Side-chain substitutions in a minibinder against SdhE

The target was the FAD assembly factor SdhE from unclassified Betaproteobacteria.

Target sequence: MDRAARSRLAWKCRRGLLELDLVLERFLQRHGSSVGDAELELLWELLDHDDTDLWEIVSGRSERYDPRLASVVARLRAG

Starting binder sequence: SDEELKELFEYFKKLAKKNIVEGFGIIRFLLDSLYEAAVDKGNEFLYKEVEEFFDEYLKEYKKEKLKLLAQ

Co-folded model of the target and the binder:
Amino acid sequence: MDRAARSRLAWKCRRGLLELDLVLERFLQRHGSSVGDAELELLWELLDHDDTDLWEIVSGRSERYDPRLASVVARLRAG
Amino acid sequence: SDEELKELFEYFKKLAKKNIVEGFGIIRFLLDSLYEAAVDKGNEFLYKEVEEFFDEYLKEYKKEKLKLLAQ
Repeated sequence: MDRAARSRLAWKCRRGLLELDLVLERFLQRHGSSVGDAELELLWELLDHDDTDLWEIVSGRSERYDPRLASVVARLRAG
Repeated sequence: SDEELKELFEYFKKLAKKNIVEGFGIIRFLLDSLYEAAVDKGNEFLYKEVEEFFDEYLKEYKKEKLKLLAQ
């Protein structure tokens, strides 16, 4: 389970926008082992956004996301 | 079935080679569906192969996008 969940998280982090792909790769390298179960569920919801919307959220240009996701958004913005 | 998923993967790979830039979003969506099905069935070999293919496909996609931006 943890193995498949880690693979799935990494899979969902591969993106077509270069900057977004790099930000998500760095997040996984720095924090991937510290992601709890509740946070993982929130990350999966956040990662369901398409590349353009997700980049605008992560870069701070958009606040258009479910407020429940605020903690994981803050983590991705902090880099 | 595993055989049906492998056949879909071969088809998606062929489709991806035809549509590197314009088809990227559709290809990512189709591969995501295949990936999730492989995970659900516990077919680690298949979803790891999807990951490997997509890594190379993503490199090509980014190269082509950078060329377009340089025009």

None of these binders was made or assayed; all structures and effects on binding were computed.

Round 1 changed the binder from K to E at position 14, in helix 1, and from V to L at position 39, in helix 2. Neither old residue had a steady contact with the target. The pair was a predicted gain and became the running best. L39 now rested against target R8, while binder E14 made no contact. Leucine's longer reach may have helped, although the two effects were not separated.

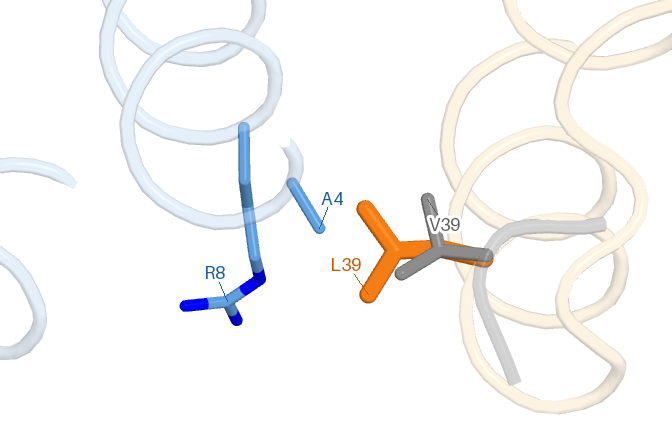
V to L at position 39, with the old side chain in gray, the new one in orange, and target A4 and R8 in blue. Only one of the repeated predictions is pictured each time, with dashes for its possible hydrogen bonds; the text follows the consensus of the predictions, so the two can differ.

Round 2 tried K to Y at position 48, in helix 3, where the lysine hydrogen-bonded to target S7. The variant was predicted to bind far worse and was dropped. The tyrosine bonded to target R3 instead. A rigid ring may have suited this spot less than a flexible, charged chain.

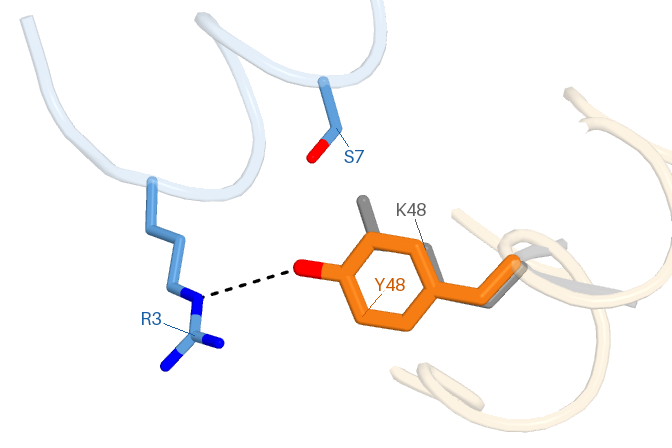
K to Y at position 48, with target R3 and S7.

Round 3 combined L to F at position 31, in helix 2, with A to Q at position 70, in helix 3. The leucine lay against target W11; the alanine had no steady contact. By the model, this design was more likely to bind, and both substitutions were kept. F31 still met target W11, plausibly offering the tryptophan a broader aromatic surface, and Q70 remained out of contact. Elsewhere, binder E51 gained contacts with target W11 and R14, and binder D32 lost its salt bridge to target K12, so the cause was uncertain.

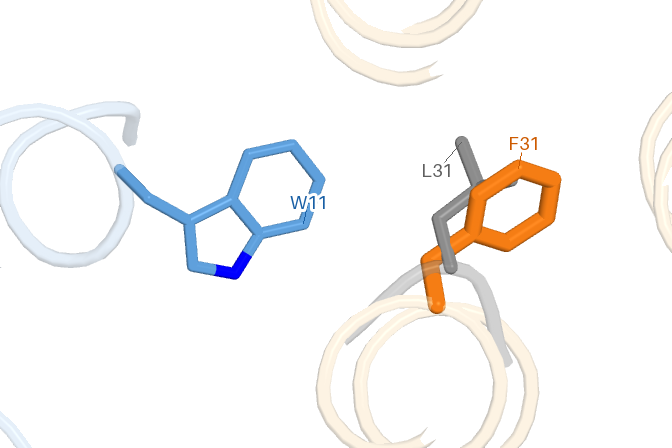
L to F at position 31, with target W11.

Round 4 made one substitution, D to E at position 32, in helix 2, where the aspartate hydrogen-bonded to target W11. A large predicted loss followed, and D32 stayed. The glutamate touched target W11 and formed a salt bridge with target K12, but the hydrogen bond was gone, as was one from binder R28 to the target W11 backbone. Since the charge was unchanged, the extra length probably spoiled the geometry.

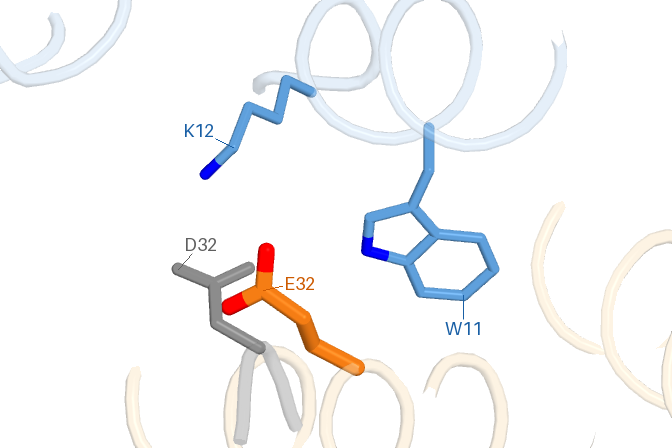
D to E at position 32, with target W11 and K12.

Round 5 changed S to G at position 1, a loop residue with no steady target contact. The result was a better predicted binder and became the running best. Glycine made no contact either, so the interface offered no explanation.

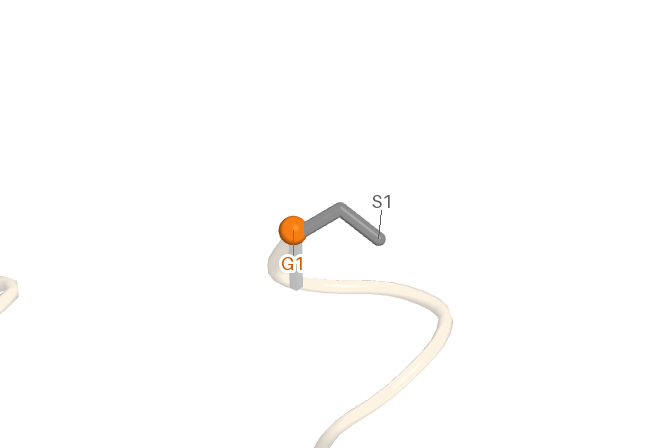
S to G at position 1, with no target residue near enough to draw.

Round 6 paired N to Y at position 19, a loop residue out of contact, with K to R at position 62, in helix 3. The lysine hydrogen-bonded to the backbone of target R15, touched target G16 and formed a salt bridge with target D21. The design was predicted to bind better, and both substitutions were carried forward. Y19 made no steady contact. R62 kept the salt bridge, bonded to the backbones of both target R15 and G16, and leaned on target L18. Arginine's several hydrogen-bond donors likely suited this target loop, though Y19 may also have contributed.

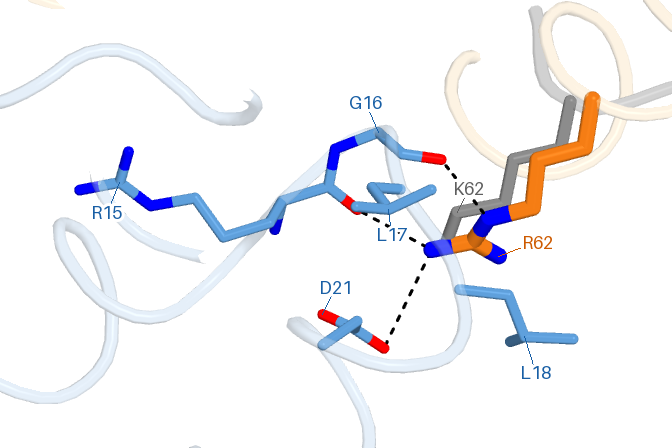
K to R at position 62, with target R15, G16, L17, L18 and D21.

Round 7 tried V to I at position 50, a helix 3 residue against target W11, and R to V at position 62, which held the target loop and D21. This was a far poorer predicted binder and was set aside. I50 still touched target W11, but V62 reached only target G16. Losing arginine's polar contacts was the likelier cause.

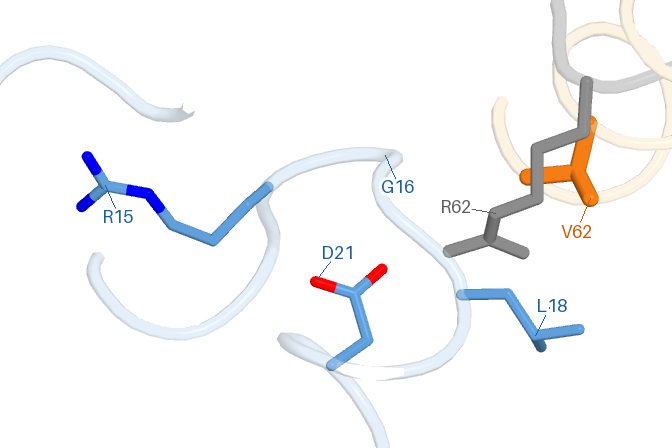
R to V at position 62, with target R15, G16, L18 and D21.

Round 8 changed Y to V at position 35 and L to V at position 39, both in helix 2. The tyrosine lay against target S7 and W11 and hydrogen-bonded to that serine's backbone; the leucine touched target A4 and R8. The predicted loss was large, and neither was kept. V39 retained both partners, whereas V35 kept only target W11, which suggested that removing the ring and hydroxyl mattered more.

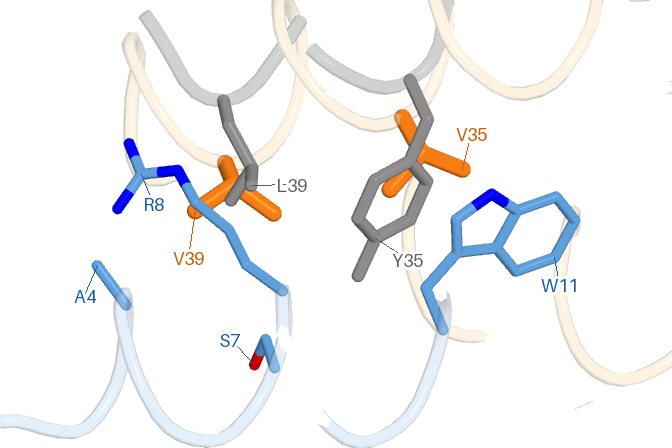
Y to V at position 35 and L to V at position 39, with target A4, S7, R8 and W11.

Round 9 brought Y to F at position 35 and R to K at position 62, replacing residues that bonded to the target backbone at S7 and at R15 and G16, respectively. The model made this variant far less likely to bind, so the running best stood. F35 touched target S7, R8 and W11, and K62 kept the salt bridge to target D21, but neither bonded to the backbone. Shape and charge apparently could not stand in for those hydrogen bonds, at one site or both.

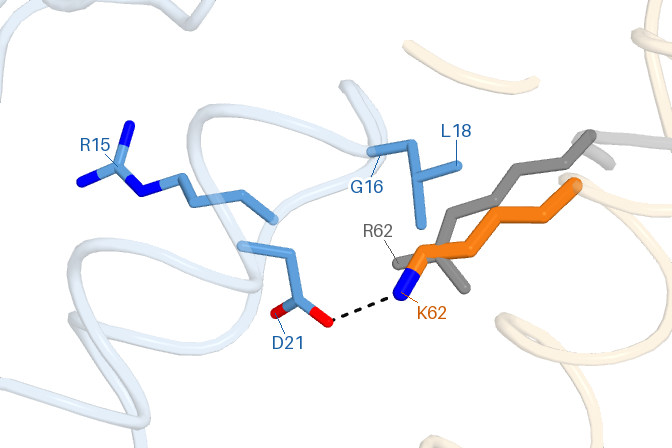
R to K at position 62, with target R15, G16, L18 and D21.

Round 10 combined L to Y at position 39, which touched target A4 and R8, with R to L at position 62, the partner of the target loop and D21. Predicted binding was far worse, and the pair was dropped. Y39 kept the same neighbors, while L62 only grazed target G16. Leucine's lack of polar groups was a likely cause, although binder D40 also lost a salt bridge to target R8.

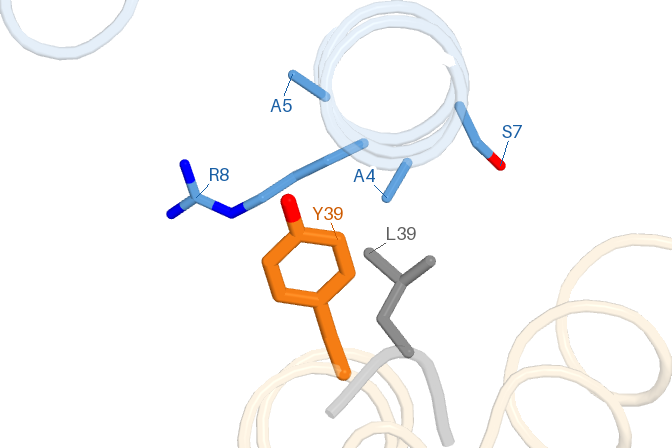
L to Y at position 39, with target A4, A5, S7 and R8.

Round 11 changed Y to W at position 35, which met target S7 and W11, and Y to H at position 47, a helix 3 residue that only brushed target S7. The design was a poorer predicted binder and was not kept. H47 remained marginal. W35 touched target S7, R8 and W11 without the backbone bond, and binder L39 and D40 lost their contacts with target R8. The larger ring may have crowded them.

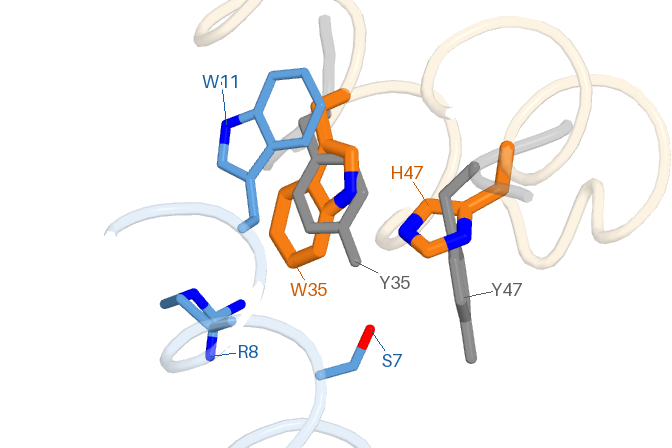
Y to W at position 35 and Y to H at position 47, with target S7, R8 and W11.

Round 12 joined D to E at position 32, which bonded to target W11, with R to Q at position 62, which bonded to the target loop and D21. The outcome was a large predicted loss, leaving the running best unchanged. E32 merely touched target W11, and Q62 only target L18. Glutamate alone had been costly in round 4, so glutamine's share could not be judged.

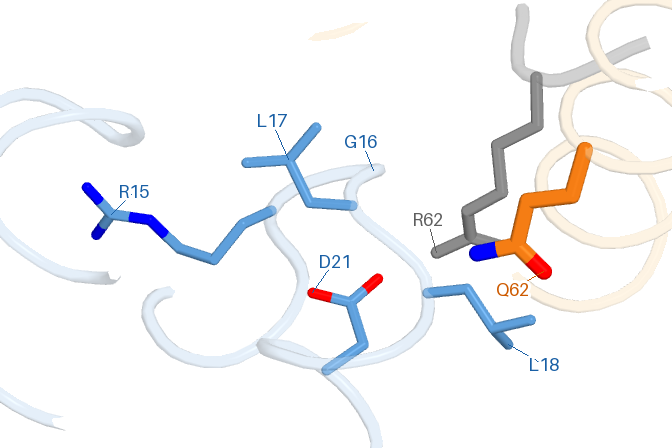
R to Q at position 62, with target R15, G16, L17, L18 and D21.

Round 13 tried E to K at position 51, a helix 3 residue against target W11 and R14, and R to P at position 62, facing the target loop. Far less likely to bind by the model, the variant was discarded. The binder shifted on the target, with K51 touching target A10 and W11 and P62 scarcely reaching target G16. Proline may have distorted the helix, and lysine may have been repelled by target R14.

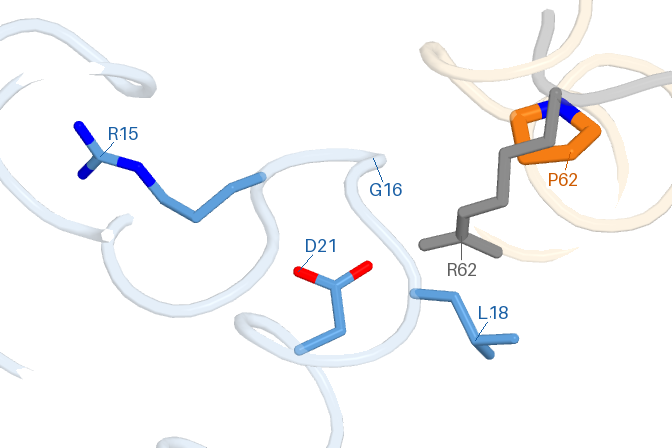
R to P at position 62, with target R15, G16, L18 and D21.

Round 14 changed Y to F at position 35 and R to Y at position 62; both old residues hydrogen-bonded to the target backbone. This design was predicted to bind far worse and was dropped. F35 again lacked the bond to target S7. Y62 bonded to target D21 and the backbones of target L17 and L18, but formed no salt bridge. The new bonds seemingly did not offset the missing charge, the missing hydroxyl at position 35, or both.

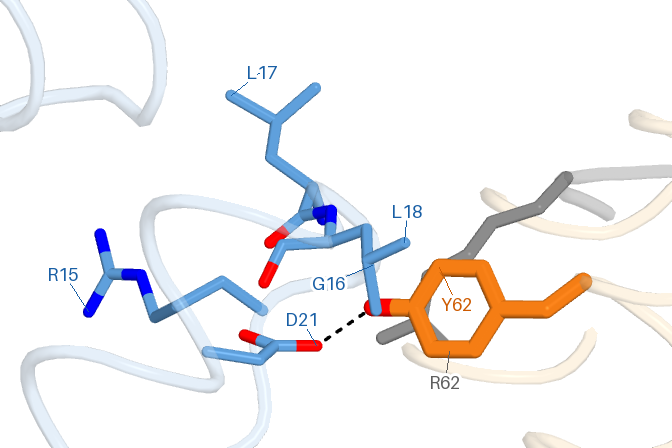
R to Y at position 62, with target R15, G16, L17, L18 and D21.

Round 15 introduced E to M at position 51 and F to M at position 54, in helix 3. Both old residues touched target W11, and the glutamate also touched target R14. A predicted loss resulted, and neither was retained. Both methionines met target W11, and M51 also reached target A10 and R14. Contact thus survived, but an acid near the arginine or a ring near the tryptophan may have been the better match.

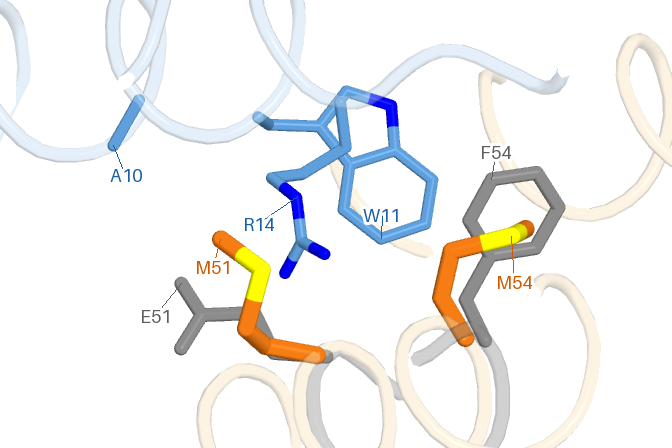
E to M at position 51 and F to M at position 54, with target A10, W11 and R14.

Round 16 paired Y to N at position 61, a helix 3 residue resting on target G16, with R to E at position 62, the salt-bridge partner of target D21. The result was a far poorer predicted binder, and the running best stood. N61 had no steady contact, and E62 only skimmed target G16 and L18. Lost packing and an acid near target D21 could both have contributed.

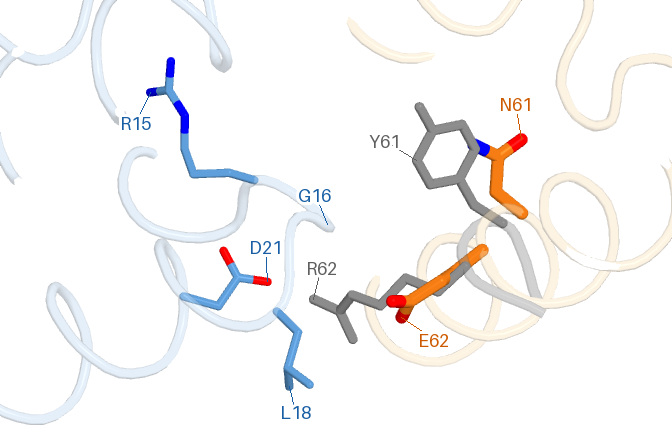
Y to N at position 61 and R to E at position 62, with target R15, G16, L18 and D21.

Round 17 changed D to E at position 55, a helix 3 residue salt-bridged to target R14, and R to V at position 62, which held the target loop and D21. The predicted loss was large, and the pair was dropped. E55 kept its salt bridge, while V62 touched only target L18, again suggesting that the missing arginine was the main cost.

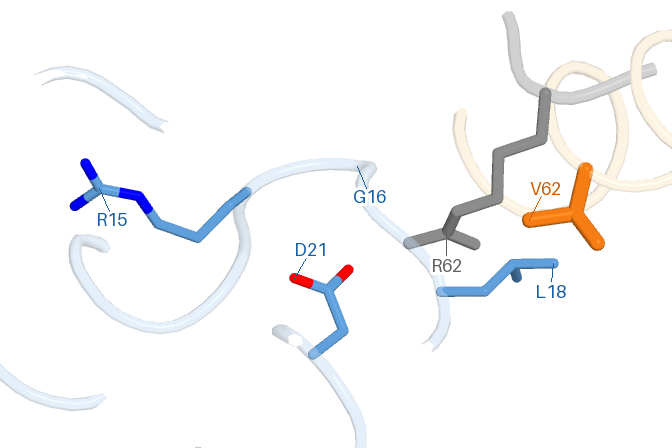
R to V at position 62, with target R15, G16, L18 and D21.

The overall best was the design from round 6, predicted to bind far better than the start, with a confidently modelled interface. Its new residues were G1, E14, Y19, F31, L39, R62 and Q70.

Final binder sequence: GDEELKELFEYFKELAKKYIVEGFGIIRFLFDSLYEAALDKGNEFLYKEVEEFFDEYLKEYRKEKLKLLQQ

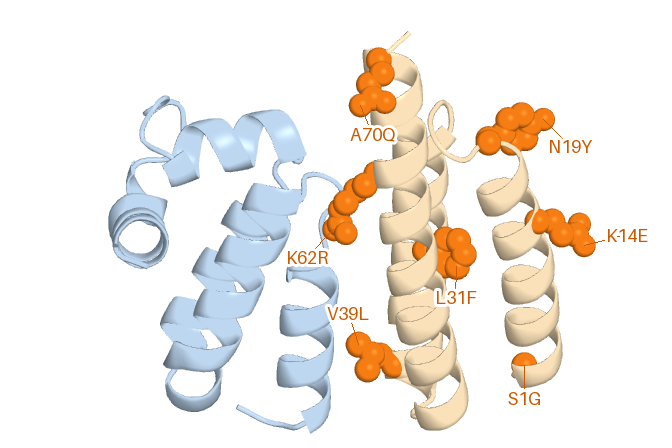
The final complex, with the target in pale blue, the binder in pale orange, and side chains that differ from the start as orange spheres.

The predictions favored a binder whose helices 2 and 3 surrounded target W11 with aromatic and nonpolar side chains: F31, Y35, V50 and F54. Well-placed hydrogen bonds accompanied this packing, from the short binder D32 to target W11 and from binder R28 and Y35 to the target backbone. Binder acids met the target's arginines, with E36 and D40 at target R8, E44 at target R3, and E51 and D55 at target R14. Binder L39 covered target A4 and R8, and binder F24 and Y61 covered target G16. At position 62 the predictions favored arginine, which engaged the target's loop backbone and D21 together.

The clearest things to avoid were glutamate at position 32 and tyrosine at position 48, each a large predicted loss on its own. Every variant that gave up binder Y35 or R62 was also predicted to bind worse, though always with a second substitution present.